# Side-chain preferences of a minibinder against a bacterial UPF0251 protein

The target is the bacterial UPF0251 protein SAMN05660835_01433: MRGRWRRRFIEYKPQIKCFKPCGVPFNELHVNVLLHDELEALRLADYEGLYQEECAQRMNISRTTFGRTIESARKKVTDCLLYGKALVIEEGGDTNESGNTNQ

The starting design is a 76-residue minibinder: SNITWRNLSLKHKRRFARKVAQYRLAKASGEPIDPFYVIIMAAVIRRMFKSMKTEAEKREYERLFREELAKVRAAQ

The predicted pose of the binder on its target:
Amino acid sequence: MRGRWRRRFIEYKPQIKCFKPCGVPFNELHVNVLLHDELEALRLADYEGLYQEECAQRMNISRTTFGRTIESARKKVTDCLLYGKALVIEEGGDTNESGNTNQ
Amino acid sequence: SNITWRNLSLKHKRRFARKVAQYRLAKASGEPIDPFYVIIMAAVIRRMFKSMKTEAEKREYERLFREELAKVRAAQ
Repeated sequence: MRGRWRRRFIEYKPQIKCFKPCGVPFNELHVNVLLHDELEALRLADYEGLYQEECAQRMNISRTTFGRTIESARKKVTDCLLYGKALVIEEGGDTNESGNTNQ
Repeated sequence: SNITWRNLSLKHKRRFARKVAQYRLAKASGEPIDPFYVIIMAAVIRRMFKSMKTEAEKREYERLFREELAKVRAAQ
């Protein structure tokens, strides 16, 4: 029989942005997780319309790495939108390079 | 994966066209749209249009888009 322990140390603060079909419970959906770098790649290439060289430069990665990242990202979002999967945007990548020191 | 226009069923082609119609009407309304959704739609639209290789495929999309746009407008 499964224990009833609840670990009170489990502090999870989901600031997860999620896009899913309306009227379908989340636990019934296949899930694609969009990583933080994948979202940034989409923003630079497809929303801002920057050329791949500039996108890679802004992300401080190689052009080859950018190519893999953007292709993975585009596939995930297309799959979710067309086939009714949940798209969960990874929470994290907050402020670790932040200039919280606006001095 | 091989998510391309020609590999989509008619049901999924209509779903794409309906999503684009809803998106374009939302933009035309002037209401704010979630910035992440704008990014997602830009990516999906670009990918699907790029996958339409023939004039027949483009005309098929245009017909479905007009049909779905009319349905979306009628529902408002």

The site is largely helical. Target residues V77, T78, L81 and L82, together with the strand residues F19, L87 and I89, form a mostly nonpolar surface, bordered by the charged D46, E71, R74 and K75 and the aromatic Y47 and Y83. The binder lays helix 2 across this surface, while helix 1 and the N-terminal loop gather around the target's L82 and Y83. All structures and binding outcomes described here are computed predictions, with no experimental measurement behind them. Each trial compares one replacement with the baseline, the best design up to that point.

## 1. M48V

Binder M48, in helix 2, only grazes target T78 and L82. For binding to the target, M48V is predicted to be harmful, and the starting design remains the baseline. Valine keeps no consistent contact with the target. It is probably too short to reach, and its β-branching may also suit the helix less well.

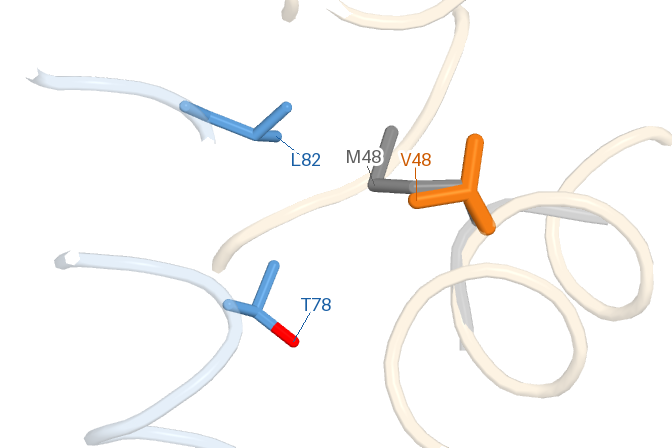
M48V beside target T78 and L82, with the old side chain in gray, the new one in orange and target residues in blue. The close-ups each come from a single predicted structure, whose polar contacts are dashed; the text counts only contacts that most of the models share.

## 2. V44F

Binder V44, in helix 2, rests against target V77, T78 and L81. Where V44F is made, predicted affinity climbs, and the variant becomes the baseline. Phenylalanine keeps T78 and L81 and exchanges V77 for L82, while binder F16 and M41 lose their respective contacts with target L82 and L81. The larger ring plausibly covers this nonpolar patch well enough to outweigh those losses.

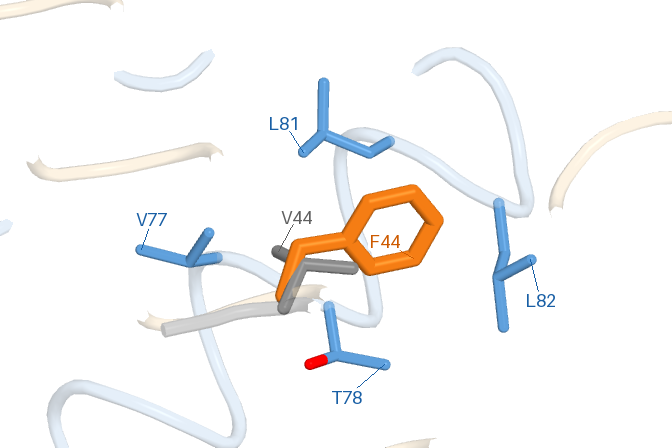
V44F with target V77, T78, L81 and L82.

## 3. Y37V

Binder Y37, early in helix 2, lies against target F19. The binder with Y37V is expected to bind about as avidly as the baseline, so tyrosine stays. Valine also reaches F19, which suggests that this contact does not require an aromatic ring.

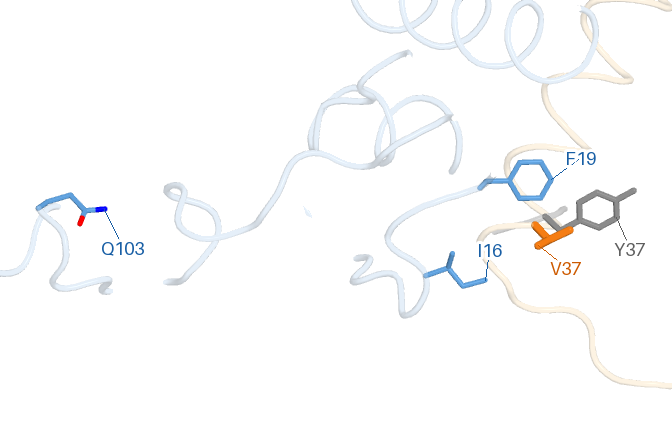
Y37V with target I16, F19 and Q103.

## 4. D34E

Binder D34, in the loop before helix 2, brushes target I16. For predicted binding, D34E is inconsequential, and it is not adopted. Glutamate finds no lasting partner on the target, so neither acid seems to contribute much to the interface.

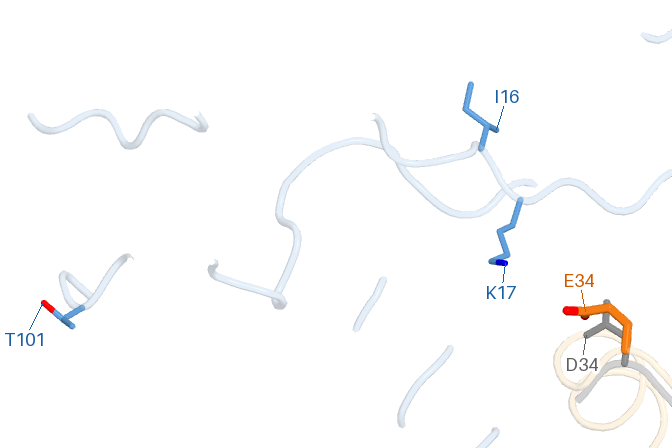
D34E with target I16, K17 and T101.

## 5. I40M

Binder I40, in helix 2, sits among target F19, V77 and L87. With I40M, modelled affinity rises, and the replacement is carried forward. Methionine retains these partners and adds target L81, while binder F36 gains contact with target L87. A longer, unbranched side chain probably fits better into the space between the target's helix and strands.

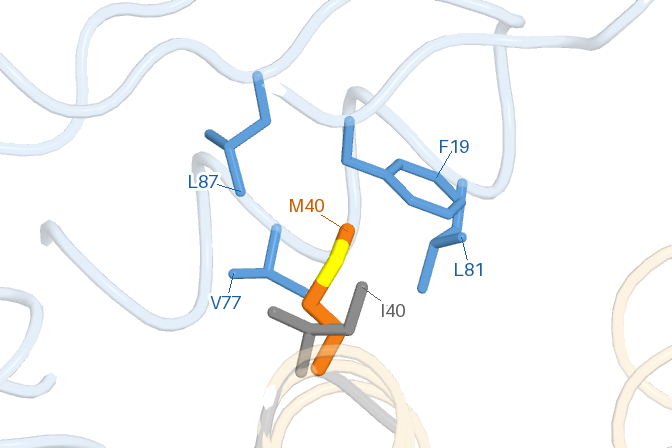
I40M with target F19, V77, L81 and L87.

## 6. A42G

Binder A42, in helix 2, meets target D46. The A42G variant is predicted to bind about as tightly as the baseline, which is retained. Glycine only skims D46, implying that the alanine methyl group adds little.

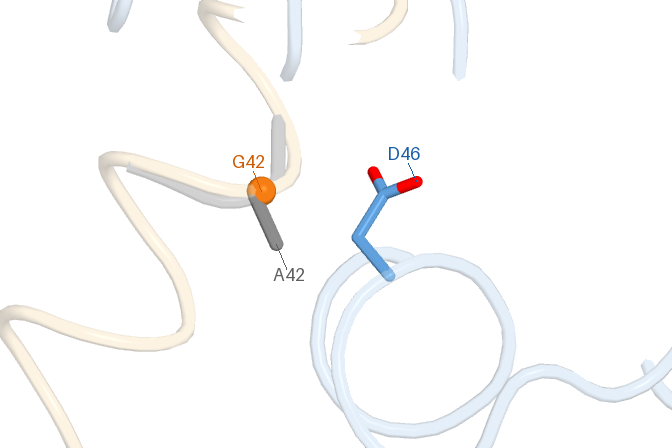
A42G beside target D46.

## 7. L8I

Binder L8, in the N-terminal loop, leans on target L82. The computed effect of L8I on binding is negligible, and leucine stays. Isoleucine touches the same residue, so either branching pattern appears to serve.

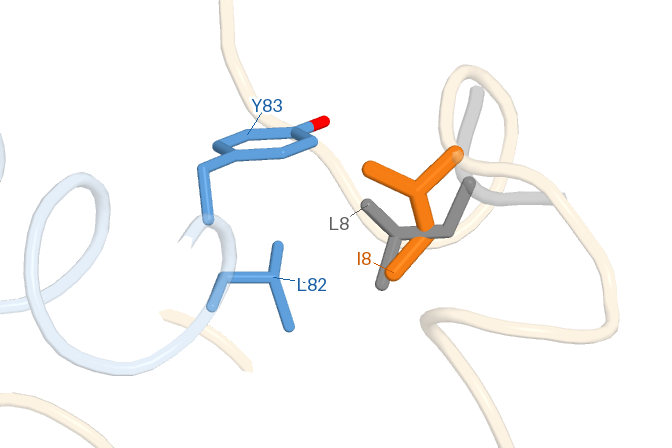
L8I with target L82 and Y83.

## 8. H12Y

Binder H12, in helix 1, lies against target L82 and Y83. Where H12Y is made, predicted affinity is preserved, and the baseline is unchanged. Tyrosine keeps both contacts, presumably because one flat ring can stand in for another.

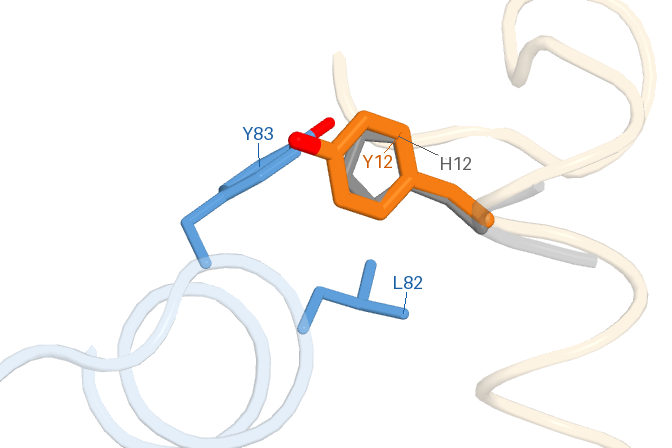
H12Y with target L82 and Y83.

## 9. F36M

Binder F36, near the start of helix 2, contacts target F19, L34, L39, L87 and I89. The binder with F36M is expected to hold the target about as well as the baseline, and phenylalanine is kept. Methionine retains only F19 and L39. The contacts do not explain why this smaller footprint carries no clear cost.

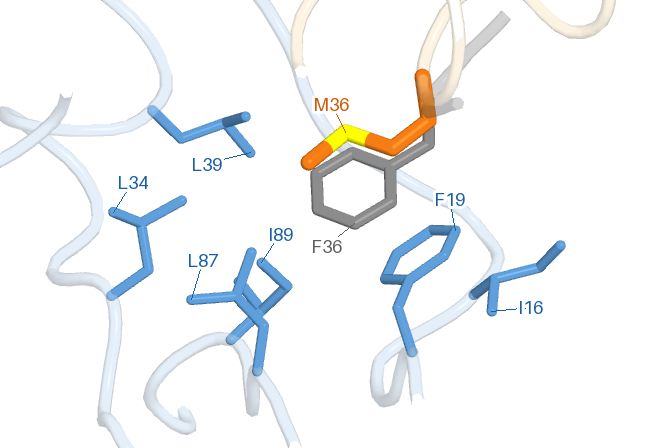
F36M with target I16, F19, L34, L39, L87 and I89.

## 10. H12S

The ring of binder H12 still rests on target L82 and Y83. For binding, H12S is predicted to be detrimental, so histidine remains. Serine scarcely reaches either residue, although binder R47 gains contact with target T78. Since tyrosine is tolerated here, the position probably needs enough bulk to span L82 and Y83.

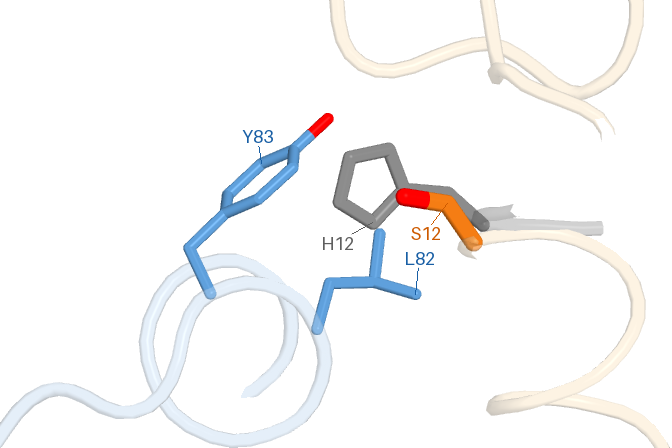
H12S with target L82 and Y83.

## 11. R47Y

Binder R47, in helix 2, forms a salt bridge with target E71 and lies along R74 and K75. With R47Y, computed affinity increases, giving a new baseline. The tyrosine contacts target E71, R74, K75 and T78. Binder K50 takes over the salt bridge to E71, and binder R46 gains packing against target D46. The benefit may come from fitting a ring against these side chains and removing a positive charge from beside R74 and K75, while E71 stays paired.

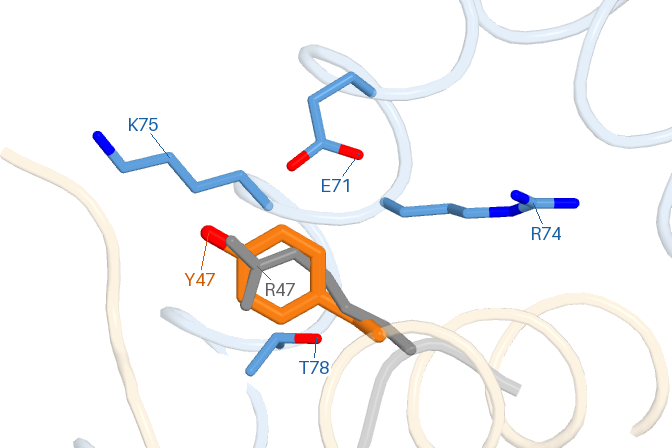
R47Y with target E71, R74, K75 and T78.

## 12. L8I

In the updated baseline, binder L8 still touches target L82 from the loop. The binder with L8I is again predicted to bind about as avidly as the baseline, and the replacement is not kept. Isoleucine holds L82, and binder I3 gains contact with target Y83, apparently too minor an addition to matter.

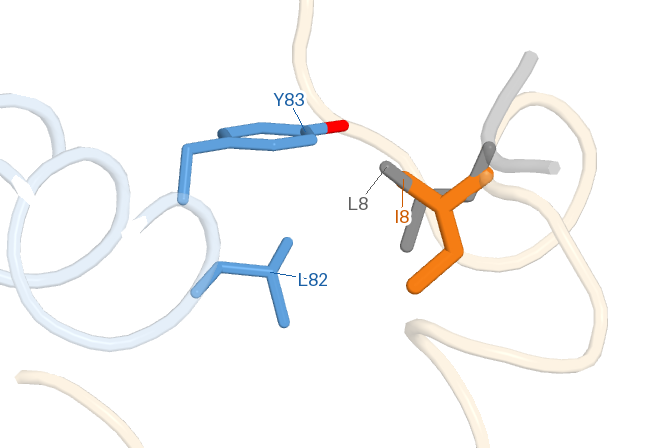
L8I with target L82 and Y83.

## 13. A43E

Binder A43, in the middle of helix 2, sits against target R74 and V77. For binding to the target, A43E is predicted to be severely harmful, and alanine stays. The variant cannot be placed on the target with confidence, so its contacts are unknown. A likely cause is that glutamate forces bulk and charge into a tight, partly nonpolar space, a cost that the nearby R74 cannot offset.

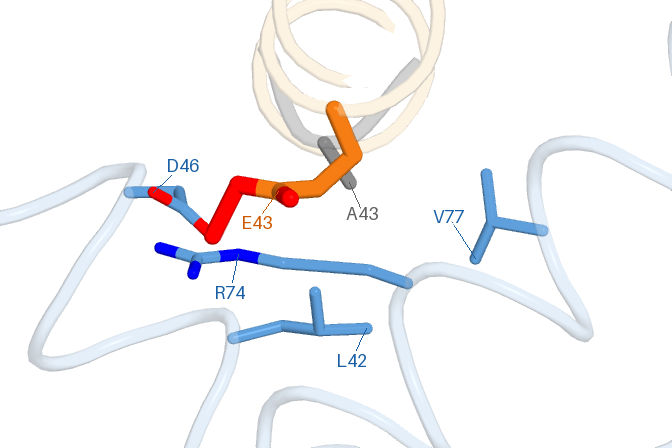
A43E with target L42, D46, R74 and V77.

## 14. S1H

Binder S1, at the N-terminus, makes a backbone hydrogen bond to target K75. Where S1H is made, modelled affinity holds steady, and the baseline stands. Histidine keeps the bond, while binder P35 loses contact with target Y47. An interaction made through the backbone probably depends little on the side chain.

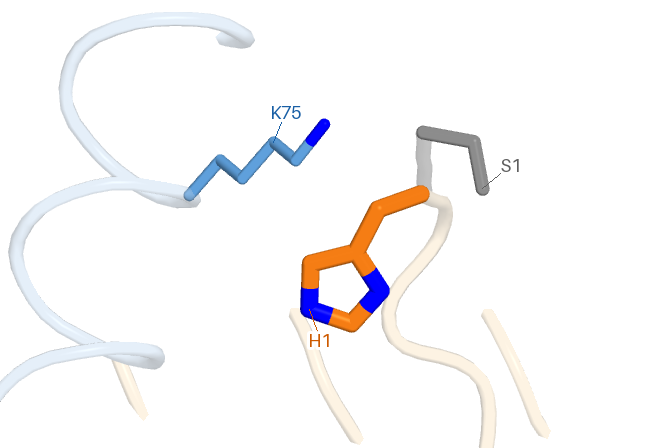
S1H beside target K75.

## 15. P35E

Binder P35, at the start of helix 2, rests on target Y47. The P35E variant is expected to bind about as strongly as the baseline, so proline is retained. Glutamate keeps that contact and adds a hydrogen bond to the same tyrosine. The bond may do little more than replace those that both groups would make with water.

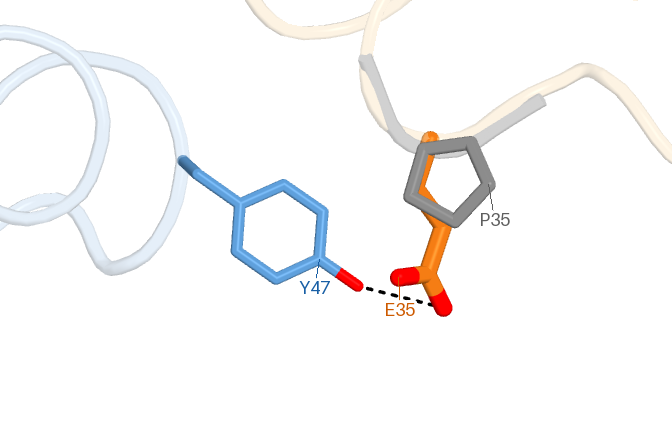
P35E beside target Y47.

## 16. I3H

Binder I3, in the N-terminal loop, touches target T78 and D79. For predicted binding, I3H makes little difference, and it is not adopted. Histidine lies against target K75 and D79 and hydrogen-bonds to the latter, while binder N2 gains a backbone hydrogen bond to target Y83. However, binder S1 loses its bond to target K75, and binder M48 its contact with target T78. These gains and losses plausibly cancel.

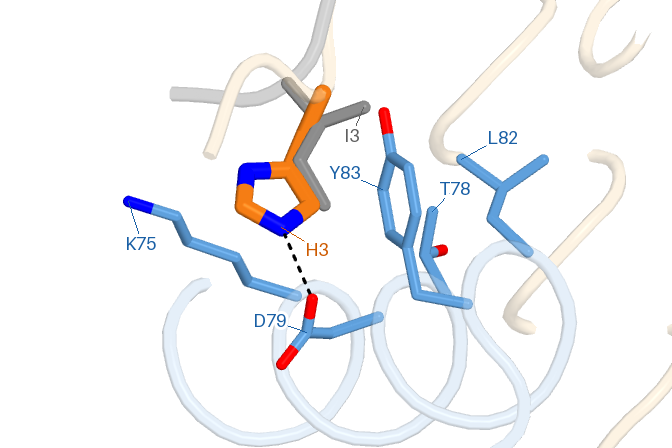
I3H with target K75, T78, D79, L82 and Y83.

## The best design and what the target wants

The best design overall carries I40M/V44F/R47Y: SNITWRNLSLKHKRRFARKVAQYRLAKASGEPIDPFYVIMMAAFIRYMFKSMKTEAEKREYERLFREELAKVRAAQ

It is predicted to bind far better than the starting design, and its interface is modelled with confidence.

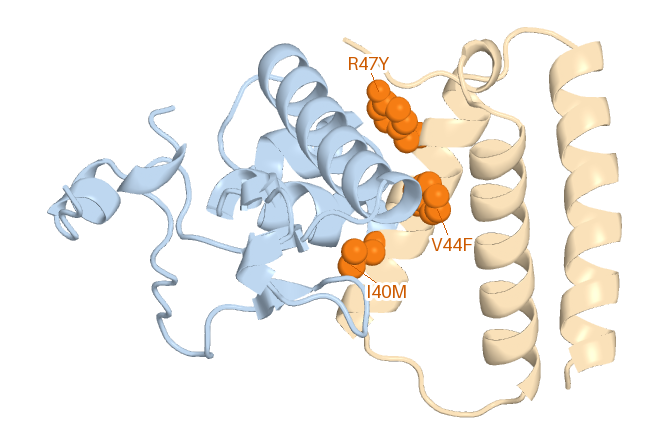
The whole final complex, with the target in pale blue, the binder in pale orange and the I40M/V44F/R47Y side chains as orange spheres.

The predictions favor an interface carried by one face of binder helix 2. Position 40 suits a long, flexible nonpolar side chain that reaches target F19, V77, L81 and L87. Position 44 suits an aromatic ring over target T78, L81 and L82. At position 47, tyrosine is preferred to arginine beside target R74 and K75, with binder R46 and K50 supplying salt bridges to target D46 and E71. On helix 1, position 12 is served by a ring, either histidine or tyrosine, against target L82 and Y83.

The predictions disfavor a larger, charged residue at binder position 43, where alanine fits, and they disfavor shortening H12 to serine or M48 to valine. Binder positions 1, 3, 8, 34 to 37 and 42 tolerate the replacements tried, and new hydrogen bonds at the margins bring no clear gain. The modelled gains come instead from fitting nonpolar and aromatic side chains along the target helix that spans E71 to Y83.